Interviewer: The target is a hydrolase from the bacterium Edaphobacter acidisoli, and the sequence may be one domain of it: MTRPIDLRRTAHLCIDLQNGFVEKGAPVEVPAARDIIPTVNAISTAIRKSEAINIFVQFTLGSPDVQSWSNWFARMPESQRPQQERFLERGSHYHQLWPDLAVMPADLKVEKSRFSAFIPGASDLNELLKRRGLNTLIITGTLTNVCCESTARDAMQMNYRVIFIEDATAARTPAEHNAAIANMRSTFGEVLTAKHLIANLHAS
The binder is a nanobody, numbered sequentially along its chain, and the starting design reads: QVQLVESGGGLVQVGGSLRLSCVVSGSISSDSTYGWYRQAPGKRREMVADINYNGKTEYAGSVKGRFTISRDNAKKTSYLQMNNVKPEDTGVYYCRLLSDEIYWGQGTQVTVSS

Structure prediction before any mutation:
């Protein structure tokens, strides 16, 4: 059984539950993302009733990223690159958080421009966490095996306690999801279900 | 390298039937989702149907009851059976595969004539 969670030092990171990932037919659609929304909302609601905080993370790309992350954009077919360079710009439809995601005024929002929110220059997340004395991260969102795993693995190596929620994360296929969960469970964090997490919030 | 090749498009009379096929070459995960999308001139590409690895299907409201998506995992092929076609079904039909990446075919033209 995991040690108690110090809620005063805990943030829930809800990663990339934006229209571009959730909406059917979106450029980077994750079909299972629609299925996890109620579970993520249950977690964020429980977090709001505790001393912990919710941080909603949005993958945000703009013109500077086309140059500074050119090796990633070069992997895309040329016919798709103009759309892929812009669809997650701040203010775009696909950048917006999913309408059914429960986001409240007291919740925080952070942008990131890489898969991991801890890549230098990609996000203000680490500065925010340090300023608030936060040392424990609960991970939900999309994609299990990309932004969620990448962020979680960096966080673990930066000495954050990582709690990864297997039924509140989603990948494009079950195989990719299960592989990421196996990596997290073996080495990089504690893997819980939403039910187990919420029970631990009450016991703290 | 994953490639998707659509076939079966062409001219069809209003009320008629047409079957589209999408054959996938290359290595893909067995838990991928096949989809069909279409784009009429001057309009945005829209979802028509998809089918996941468990055989669960979803359809756009405009085609429900008329179109049927299916898949043959052994042949790495998706089919779109289009029955009782209407003029508004005219467009370029694209196969989409949701796998480790999102893959698109080149498209096949379907034209519904009166």
């Amino acid at each position: 059984m995991t040690r108690p969670i110090d809620l005063r030092r805990t943030a829930h990171l809800c990663i990339d539950l934006q229209n571009g990932f959730v909406e059917k037919g979106a450029p980077v659609e994750v079909p299972a993302a629609r299925d996890i929304i109620p579970t993520v909302n249950a977690i964020s609601t429980a977090i709001r009733k505790s001393e912990a905080i919710n941080i909603f993370v949005q993958f945000t790309l703009g013109s500077p990223d086309v140059q500074s992350w050119s090796n990633w954009f070069a992997r895309m077919p040329e016919s798709q690159r103009p759309q892929q360079e812009r669809f997650l710009e701040r203010g775009s439809h696909y950048h917006q958080l999913w309408p059914d995601l429960a986001v409240m005024p007291a919740d925080l929002k952070v942008e990131k421009s890489r898969f991991s929110a801890f890549i230098p220059g990609a996000s203000d997340l680490n500065e925010l966490l340090k300023r608030r004395g936060l040392n424990t991260l609960i991970i939900t969102g999309t994609l299990t095996n990309v932004c969620c795993e990448s962020t979680a693995r960096d966080a673990m190596q930066m000495n954050y306690r990582v709690i990864f929620i297997e039924d509140a994360t989603a990948a494009r296929t079950p195989a990719e999801h299960n592989a990421a969960i196996a990596n997290m469970r073996s080495t990089f964090g504690e893997v819980l279900t939403a039910k187990h997490l919420i029970a631990n919030l009450h016991a703290s | 390298q994953v490639q998707l090749v659509e076939s079966g498009g062409g001219l069809v009379q209003v009320g008629g039937s047409l079957r589209l096929s999408c054959v996938v070459s290359g290595s893909i995960s067995s838990d991928s989702t096949y989809g069909w999308y279409r784009q009429a001139p001057g309009k945005r590409r829209e979802m028509v149907a998809d089918i996941n690895y468990n055989g669960k299907t979803e359809y756009a409201g405009s085609v429900k009851g008329r179109f049927t998506i299916s898949r043959d995992n052994a042949k790495k092929t998706s089919y779109l059976q289009m029955n009782n076609v209407k003029p508004e079904d005219t467009g370029v039909y694209y196969c989409r595969l949701l796998s480790d990446e999102i893959y698109w075919g080149q498209g096949t033209q379907v034209t519904v004539s009166s």
Where do the two meet?

Designer: In the model, the nanobody sits on three stretches of the target: a loop from Lys24 to Glu29 running on to Pro31, a patch from Met76 to Gln84, and a segment from Arg172 to Glu176. The binder's Asp31, in CDR1, reaches the last of these. Asp50 and Glu58, in CDR2, both pair with the target's Lys24, while Tyr53 rests on its Pro174. CDR3 covers the middle: Arg96 pairs with the target's Glu29, Leu98 touches Pro31 and Arg172, Glu101 pairs with Arg75, and Ile102 meets Val28 and Arg172. All of this, structures and binding effects alike, is computed, not measured. Each edit is tried on the incumbent, the best design so far.

Interviewer: Start in CDR2, with E58A. What does removing that acid do?

Designer: E58A is expected to hurt, so the starting design remains the incumbent. Glu58 packs against the target's Lys24 and forms a salt bridge with it. Alanine is short and uncharged, so it can't replace that pairing, which probably explains the drop. The model gives no reliable placement for the variant.

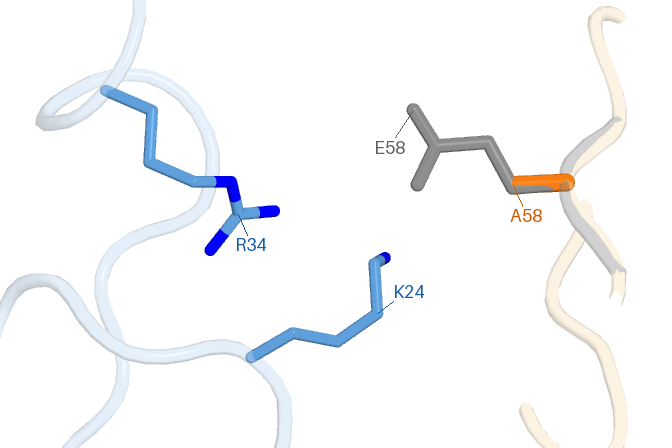
E58A, with the old side chain in gray, the new one in orange and the target's Lys24 and Arg34 in blue. Only one of the repeated predictions is pictured each time, with dashes for its possible hydrogen bonds; the text follows the consensus of the predictions, so the two can differ.

Interviewer: Next is L98I in CDR3, a swap between two greasy side chains of equal size.

Designer: L98I outperforms the starting design in silico and becomes the incumbent. Isoleucine keeps the contacts with the target's Pro31 and Arg172, and the binder's neighboring Ile102 now also touches Glu29. The branched shape may simply fit better here, though the contacts show only a small change.

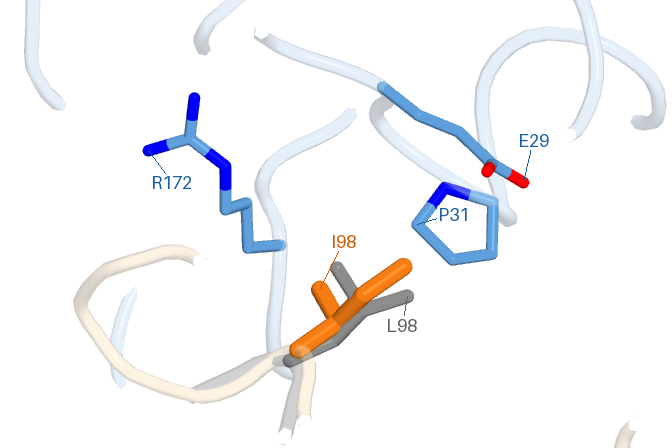
L98I beside the target's Glu29, Pro31 and Arg172.

Interviewer: R96L replaces a CDR3 arginine with leucine. How does it fare?

Designer: It ranks far lower than the incumbent and is dropped. Arg96 forms a salt bridge with the target's Glu29. Leucine can't, and it would set an oily side chain beside an acid, a plausible reason for the fall. No trustworthy pose comes back, so its new contacts are unknown.

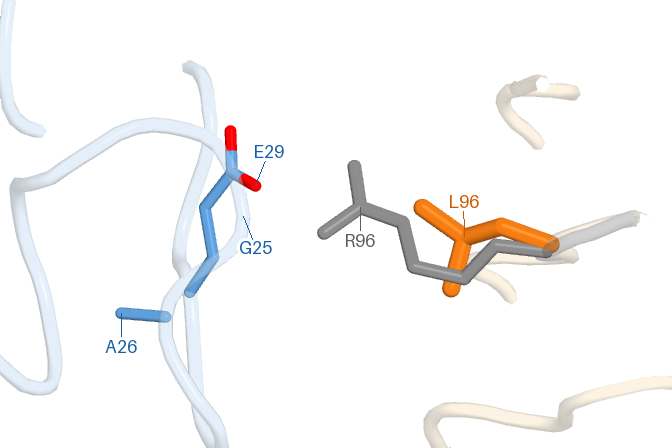
R96L near the target's Gly25, Ala26 and Glu29.

Interviewer: I102M, also in CDR3, trades a branched side chain for a longer, more flexible one.

Designer: I102M is predicted to destabilize the complex, so the incumbent stays. Ile102 lies against the target's Val28, Glu29 and Arg172. Methionine is greasy too, so its length and flexibility may be the trouble, but the variant's placement is too uncertain to show it.

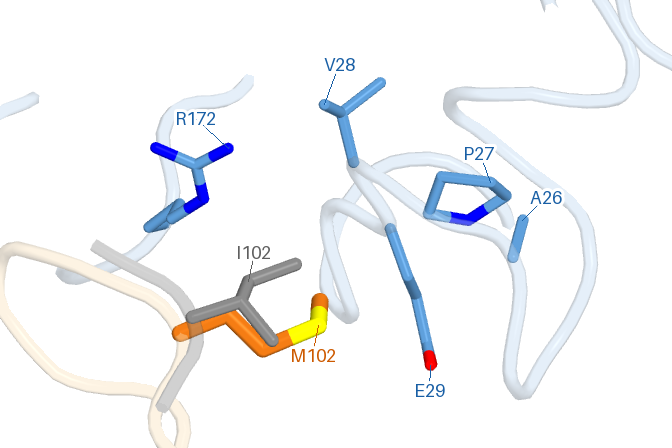
I102M by the target's Ala26, Pro27, Val28, Glu29 and Arg172.

Interviewer: Back to CDR2 for D50G, which removes a whole side chain.

Designer: This variant is expected to be a much weaker binder, and it isn't kept. Asp50 forms a salt bridge with the target's Lys24, and glycine has nothing to offer in its place. Losing that charge pair is the likely cause, although the variant has no dependable pose.

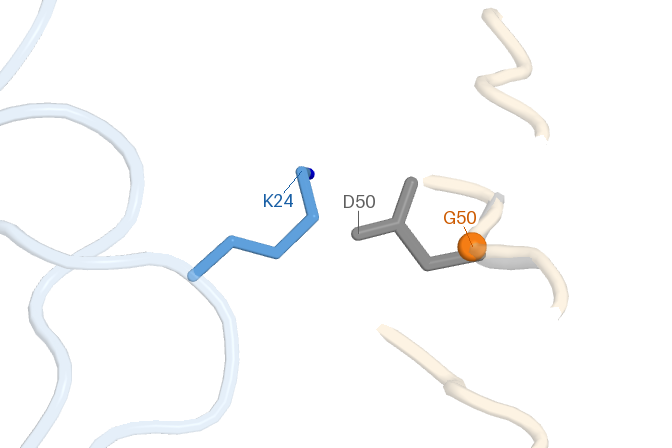
D50G facing the target's Lys24.

Interviewer: E101F puts a large aromatic ring in CDR3 where there was an acid.

Designer: E101F ranks far higher and becomes the incumbent. In the design it replaces, Glu101 only grazes the target's Arg75 and Arg172. Phe101 instead lies against Trp72, Met76 and Pro77, a largely greasy patch that plausibly suits an aromatic ring better than a charge. Nearby, the binder's Ile102 gains a hydrogen bond from its backbone to the target's Gln80, and Tyr103 now touches Pro77.

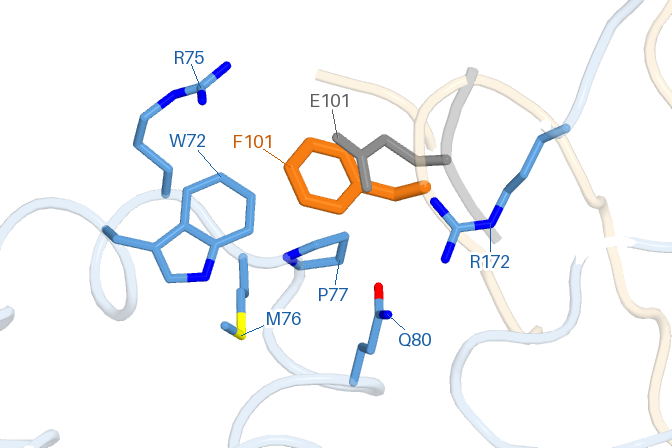
E101F with the target's Trp72, Arg75, Met76, Pro77, Gln80 and Arg172.

Interviewer: In CDR1, D31N keeps the shape of the side chain but removes its charge.

Designer: D31N underperforms the incumbent in silico and goes no further. Asp31 touches the target's Thr173 and Pro174, and its side chain hydrogen-bonds to the backbone of Ala175. Asparagine keeps the packing but loses that bond in the model, which suggests the acid matters here.

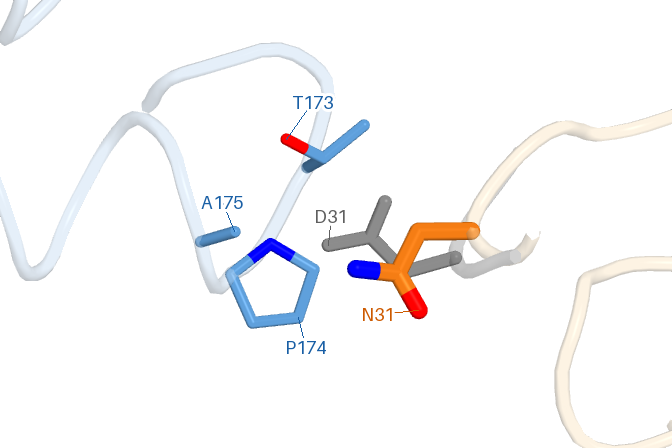
D31N at the target's Thr173, Pro174 and Ala175.

Interviewer: And D31E, which keeps the acid on a longer arm?

Designer: D31E ranks about level with the incumbent, which is retained. Glutamate preserves both the packing on the target's Thr173 and Pro174 and the bond to the backbone of Ala175. That fits the idea that the acid counts for more than its exact length. The binder's Tyr103 loses its touch on Pro77, with no clear cost.

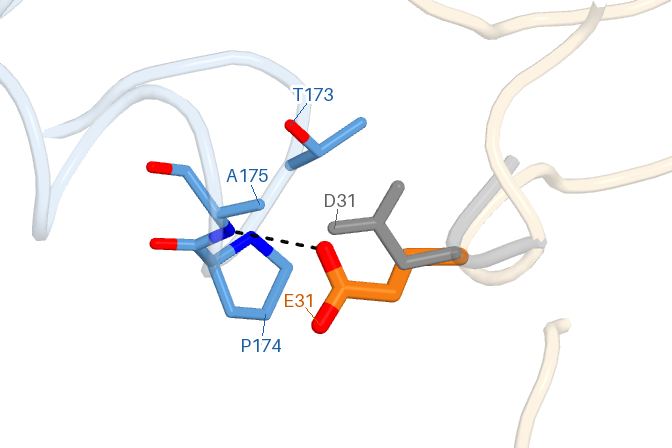
D31E at the target's Thr173, Pro174 and Ala175.

Interviewer: D50G comes up again, this time on an incumbent that carries Phe101.

Designer: It is again expected to hurt badly, and the incumbent stands. The salt bridge from Asp50 to the target's Lys24 has no substitute in glycine, and once more the variant can't be placed with confidence. The new packing around Phe101 evidently doesn't make up for the loss.

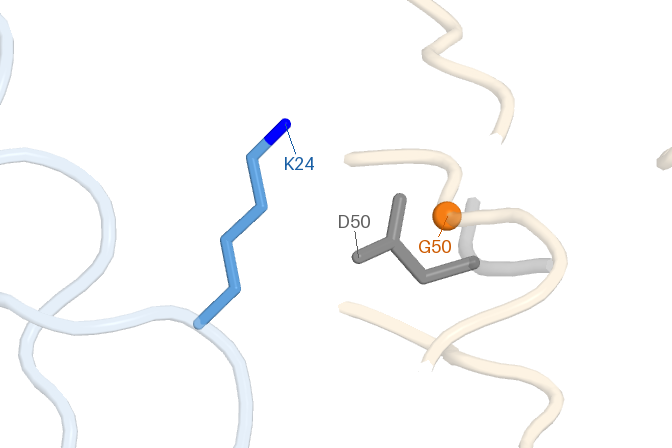
D50G facing the target's Lys24, in the newer design.

Interviewer: I98W tests a much bulkier side chain at the CDR3 position edited earlier.

Designer: I98W is predicted to destabilize the complex severely, so Ile98 stays. Isoleucine sits against the target's Pro31 and Arg172. Tryptophan is greasy as well, so sheer size is the likelier problem, though without a settled pose that remains a guess.

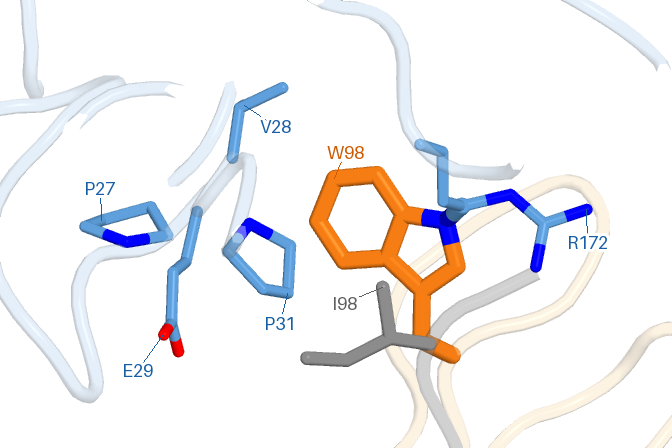
I98W near the target's Pro27, Val28, Glu29, Pro31 and Arg172.

Interviewer: E58Y brings an aromatic ring to the CDR2 position where alanine was tried.

Designer: E58Y ranks lower, and the incumbent is unchanged. Tyr58 still packs on the target's Lys24 but can't form the salt bridge that Glu58 makes. As with alanine, the missing negative charge is the probable reason. The binder's Asp50 also ends up close to the target's Glu29, a like charge that may add to the cost.

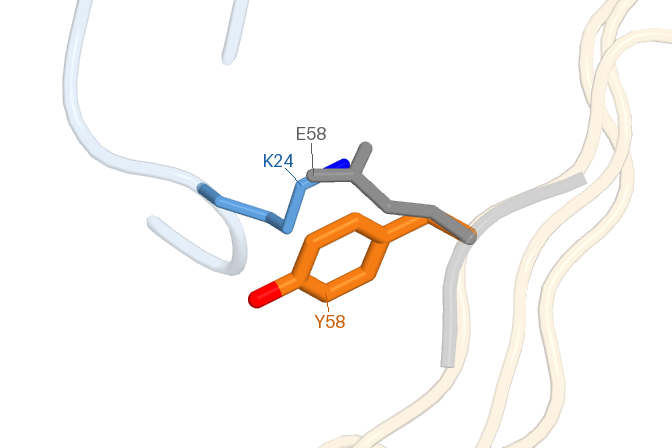
E58Y against the target's Lys24.

Interviewer: Then E58D, an acid that is one carbon shorter.

Designer: There is next to no difference in the predicted ranking, and the edit isn't carried forward. Asp58 keeps the salt bridge with the target's Lys24. Set beside alanine and tyrosine, this points to charge as the feature that matters.

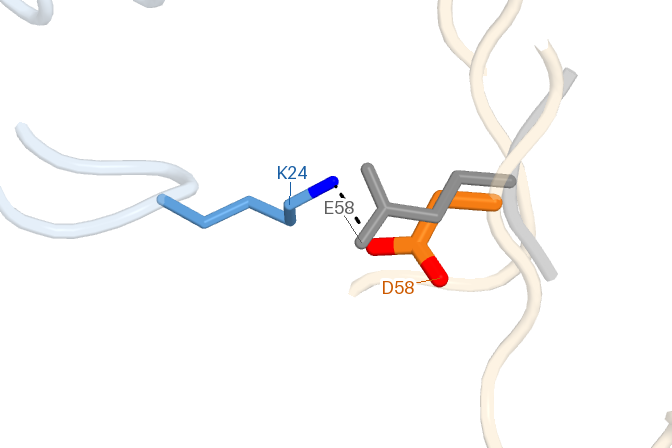
E58D against the target's Lys24.

Interviewer: Y53F, also in CDR2, removes only a hydroxyl group.

Designer: Y53F comes out roughly even with the incumbent, which stays in place. Either ring rests on the target's Pro174, so the hydroxyl appears to contribute little.

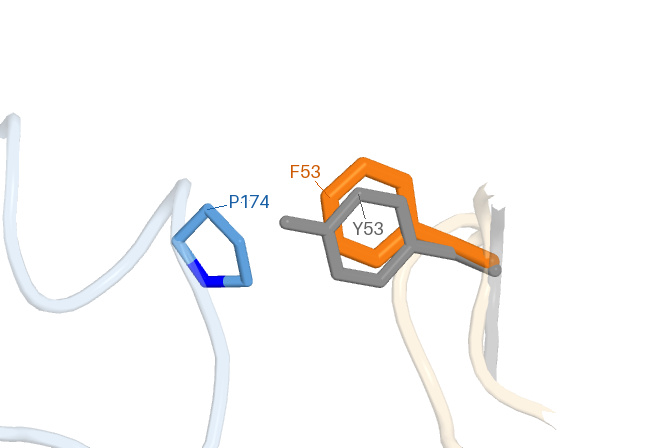
Y53F on the target's Pro174.

Interviewer: Y53P removes the ring altogether.

Designer: Y53P is expected to be a weaker binder and is set aside. Proline makes no lasting contact with the target, whereas Tyr53 packs on Pro174. Since phenylalanine holds its own here, the aromatic ring looks like the useful part.

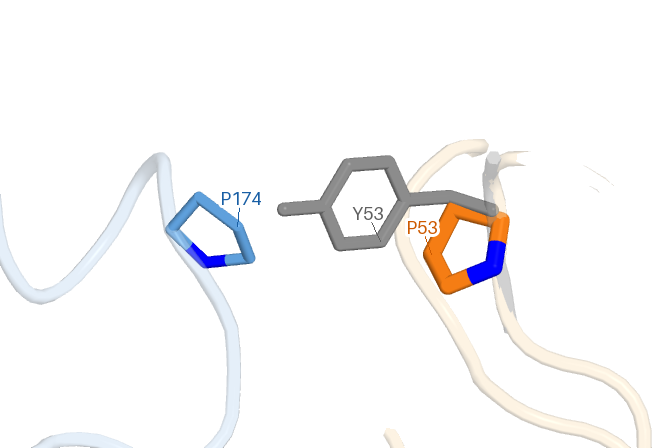
Y53P near the target's Pro174.

Interviewer: F101S puts a small polar side chain where the CDR3 phenylalanine now sits.

Designer: F101S ranks far lower, and Phe101 is kept. The ring's contacts with the target's Trp72, Met76 and Pro77 vanish, and Ser101 only brushes Arg172. Serine is probably too small and polar for this patch. The loss spreads, too: the binder's Arg96 lets go of Gly25 and Ala26, and Asp100 loses its backbone hydrogen bond to Arg172.

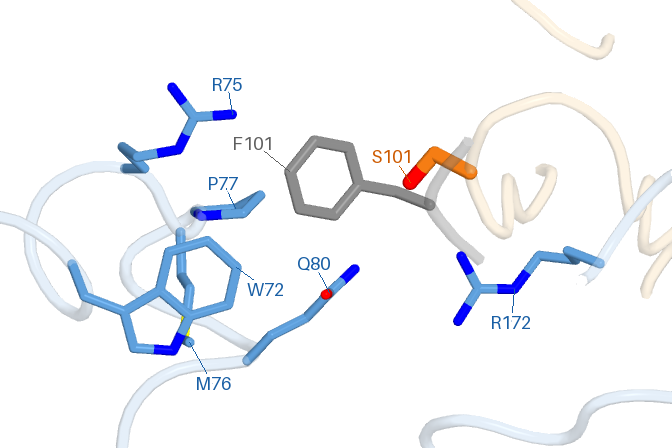
F101S with the target's Trp72, Arg75, Met76, Pro77, Gln80 and Arg172.

Interviewer: I102P places a rigid residue next door to Phe101.

Designer: I102P is predicted to stabilize the complex and becomes the incumbent. Pro102 still touches the target's Val28, trades Glu29 for Arg172, and keeps the backbone hydrogen bond to Gln80. Around it, the binder's Ile98 gains Glu29, Phe101 swaps Trp72 for Gln84, and Trp104 reaches Gly25. Proline's stiffness may help hold the loop in a favorable shape, but the contacts can't prove that.

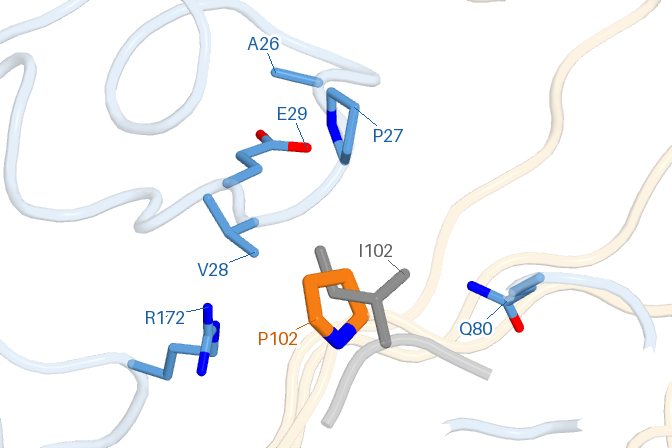
I102P by the target's Ala26, Pro27, Val28, Glu29, Gln80 and Arg172.

Interviewer: S32I swaps a small polar CDR1 residue for a bulky greasy one.

Designer: S32I is expected to hurt severely, so Ser32 remains. Serine itself barely meets the target's Thr173, and isoleucine makes no stable contact, but the whole binding pose shifts. Asp31 loses Pro174 and its bond to Ala175, and Tyr37 loses its bond to Gly25. A few new contacts appear, including Gln1 on Met76, without rescuing the ranking. Isoleucine's bulk may force the shift.

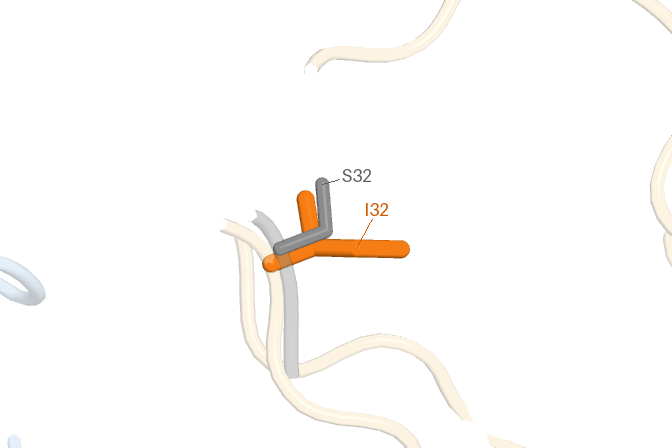
S32I, with the old binder laid onto the new pose and no target residue close enough to be drawn.

Interviewer: R96T returns to the CDR3 arginine with a small polar side chain.

Designer: R96T is neither better nor worse to any meaningful degree, so Arg96 stays. That is puzzling: Arg96 packs on the target's Gly25, bonds to the backbone of Ala26 and pairs with Glu29, while Thr96 makes no steady contact. The contacts don't explain why so little changes.

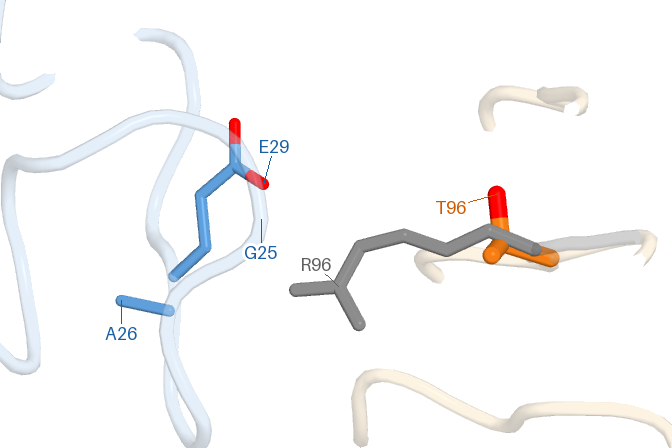
R96T near the target's Gly25, Ala26 and Glu29.

Interviewer: Which design ends up best overall?

Designer: The one carrying L98I, E101F and I102P, which is predicted to be a far stronger binder than the starting design. Its sequence reads: QVQLVESGGGLVQVGGSLRLSCVVSGSISSDSTYGWYRQAPGKRREMVADINYNGKTEYAGSVKGRFTISRDNAKKTSYLQMNNVKPEDTGVYYCRLISDFPYWGQGTQVTVSS

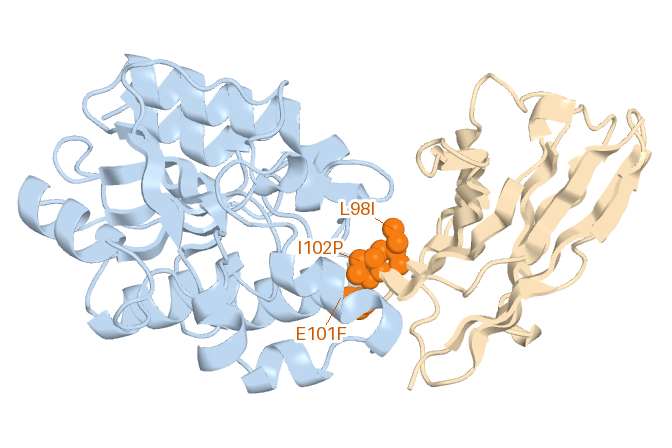
The whole final complex, with the target in pale blue, the binder in pale orange and the side chains that differ from the start as orange spheres.

Interviewer: So what does this target want from a binder?

Designer: The predictions favor acids at 50 and 58, facing the target's Lys24. At 58 either acid serves, while at 50 only glycine is tested, so aspartate is simply the safe choice. Position 31 also favors an acid, near Ala175, and position 53 an aromatic ring on Pro174. In CDR3, position 101 favors a large aromatic over glutamate or serine, against the greasy patch around Met76 and Pro77. Position 98 favors isoleucine, with tryptophan best avoided, and position 102 favors proline over isoleucine or methionine. Bulk at 32 is a risk even though that residue hardly touches the target. Position 96 stays unsettled: leucine looks harmful in an early design and threonine neutral in a later one, so arginine's charge may not be essential. Whether any of these designs really binds is unknown until someone measures it.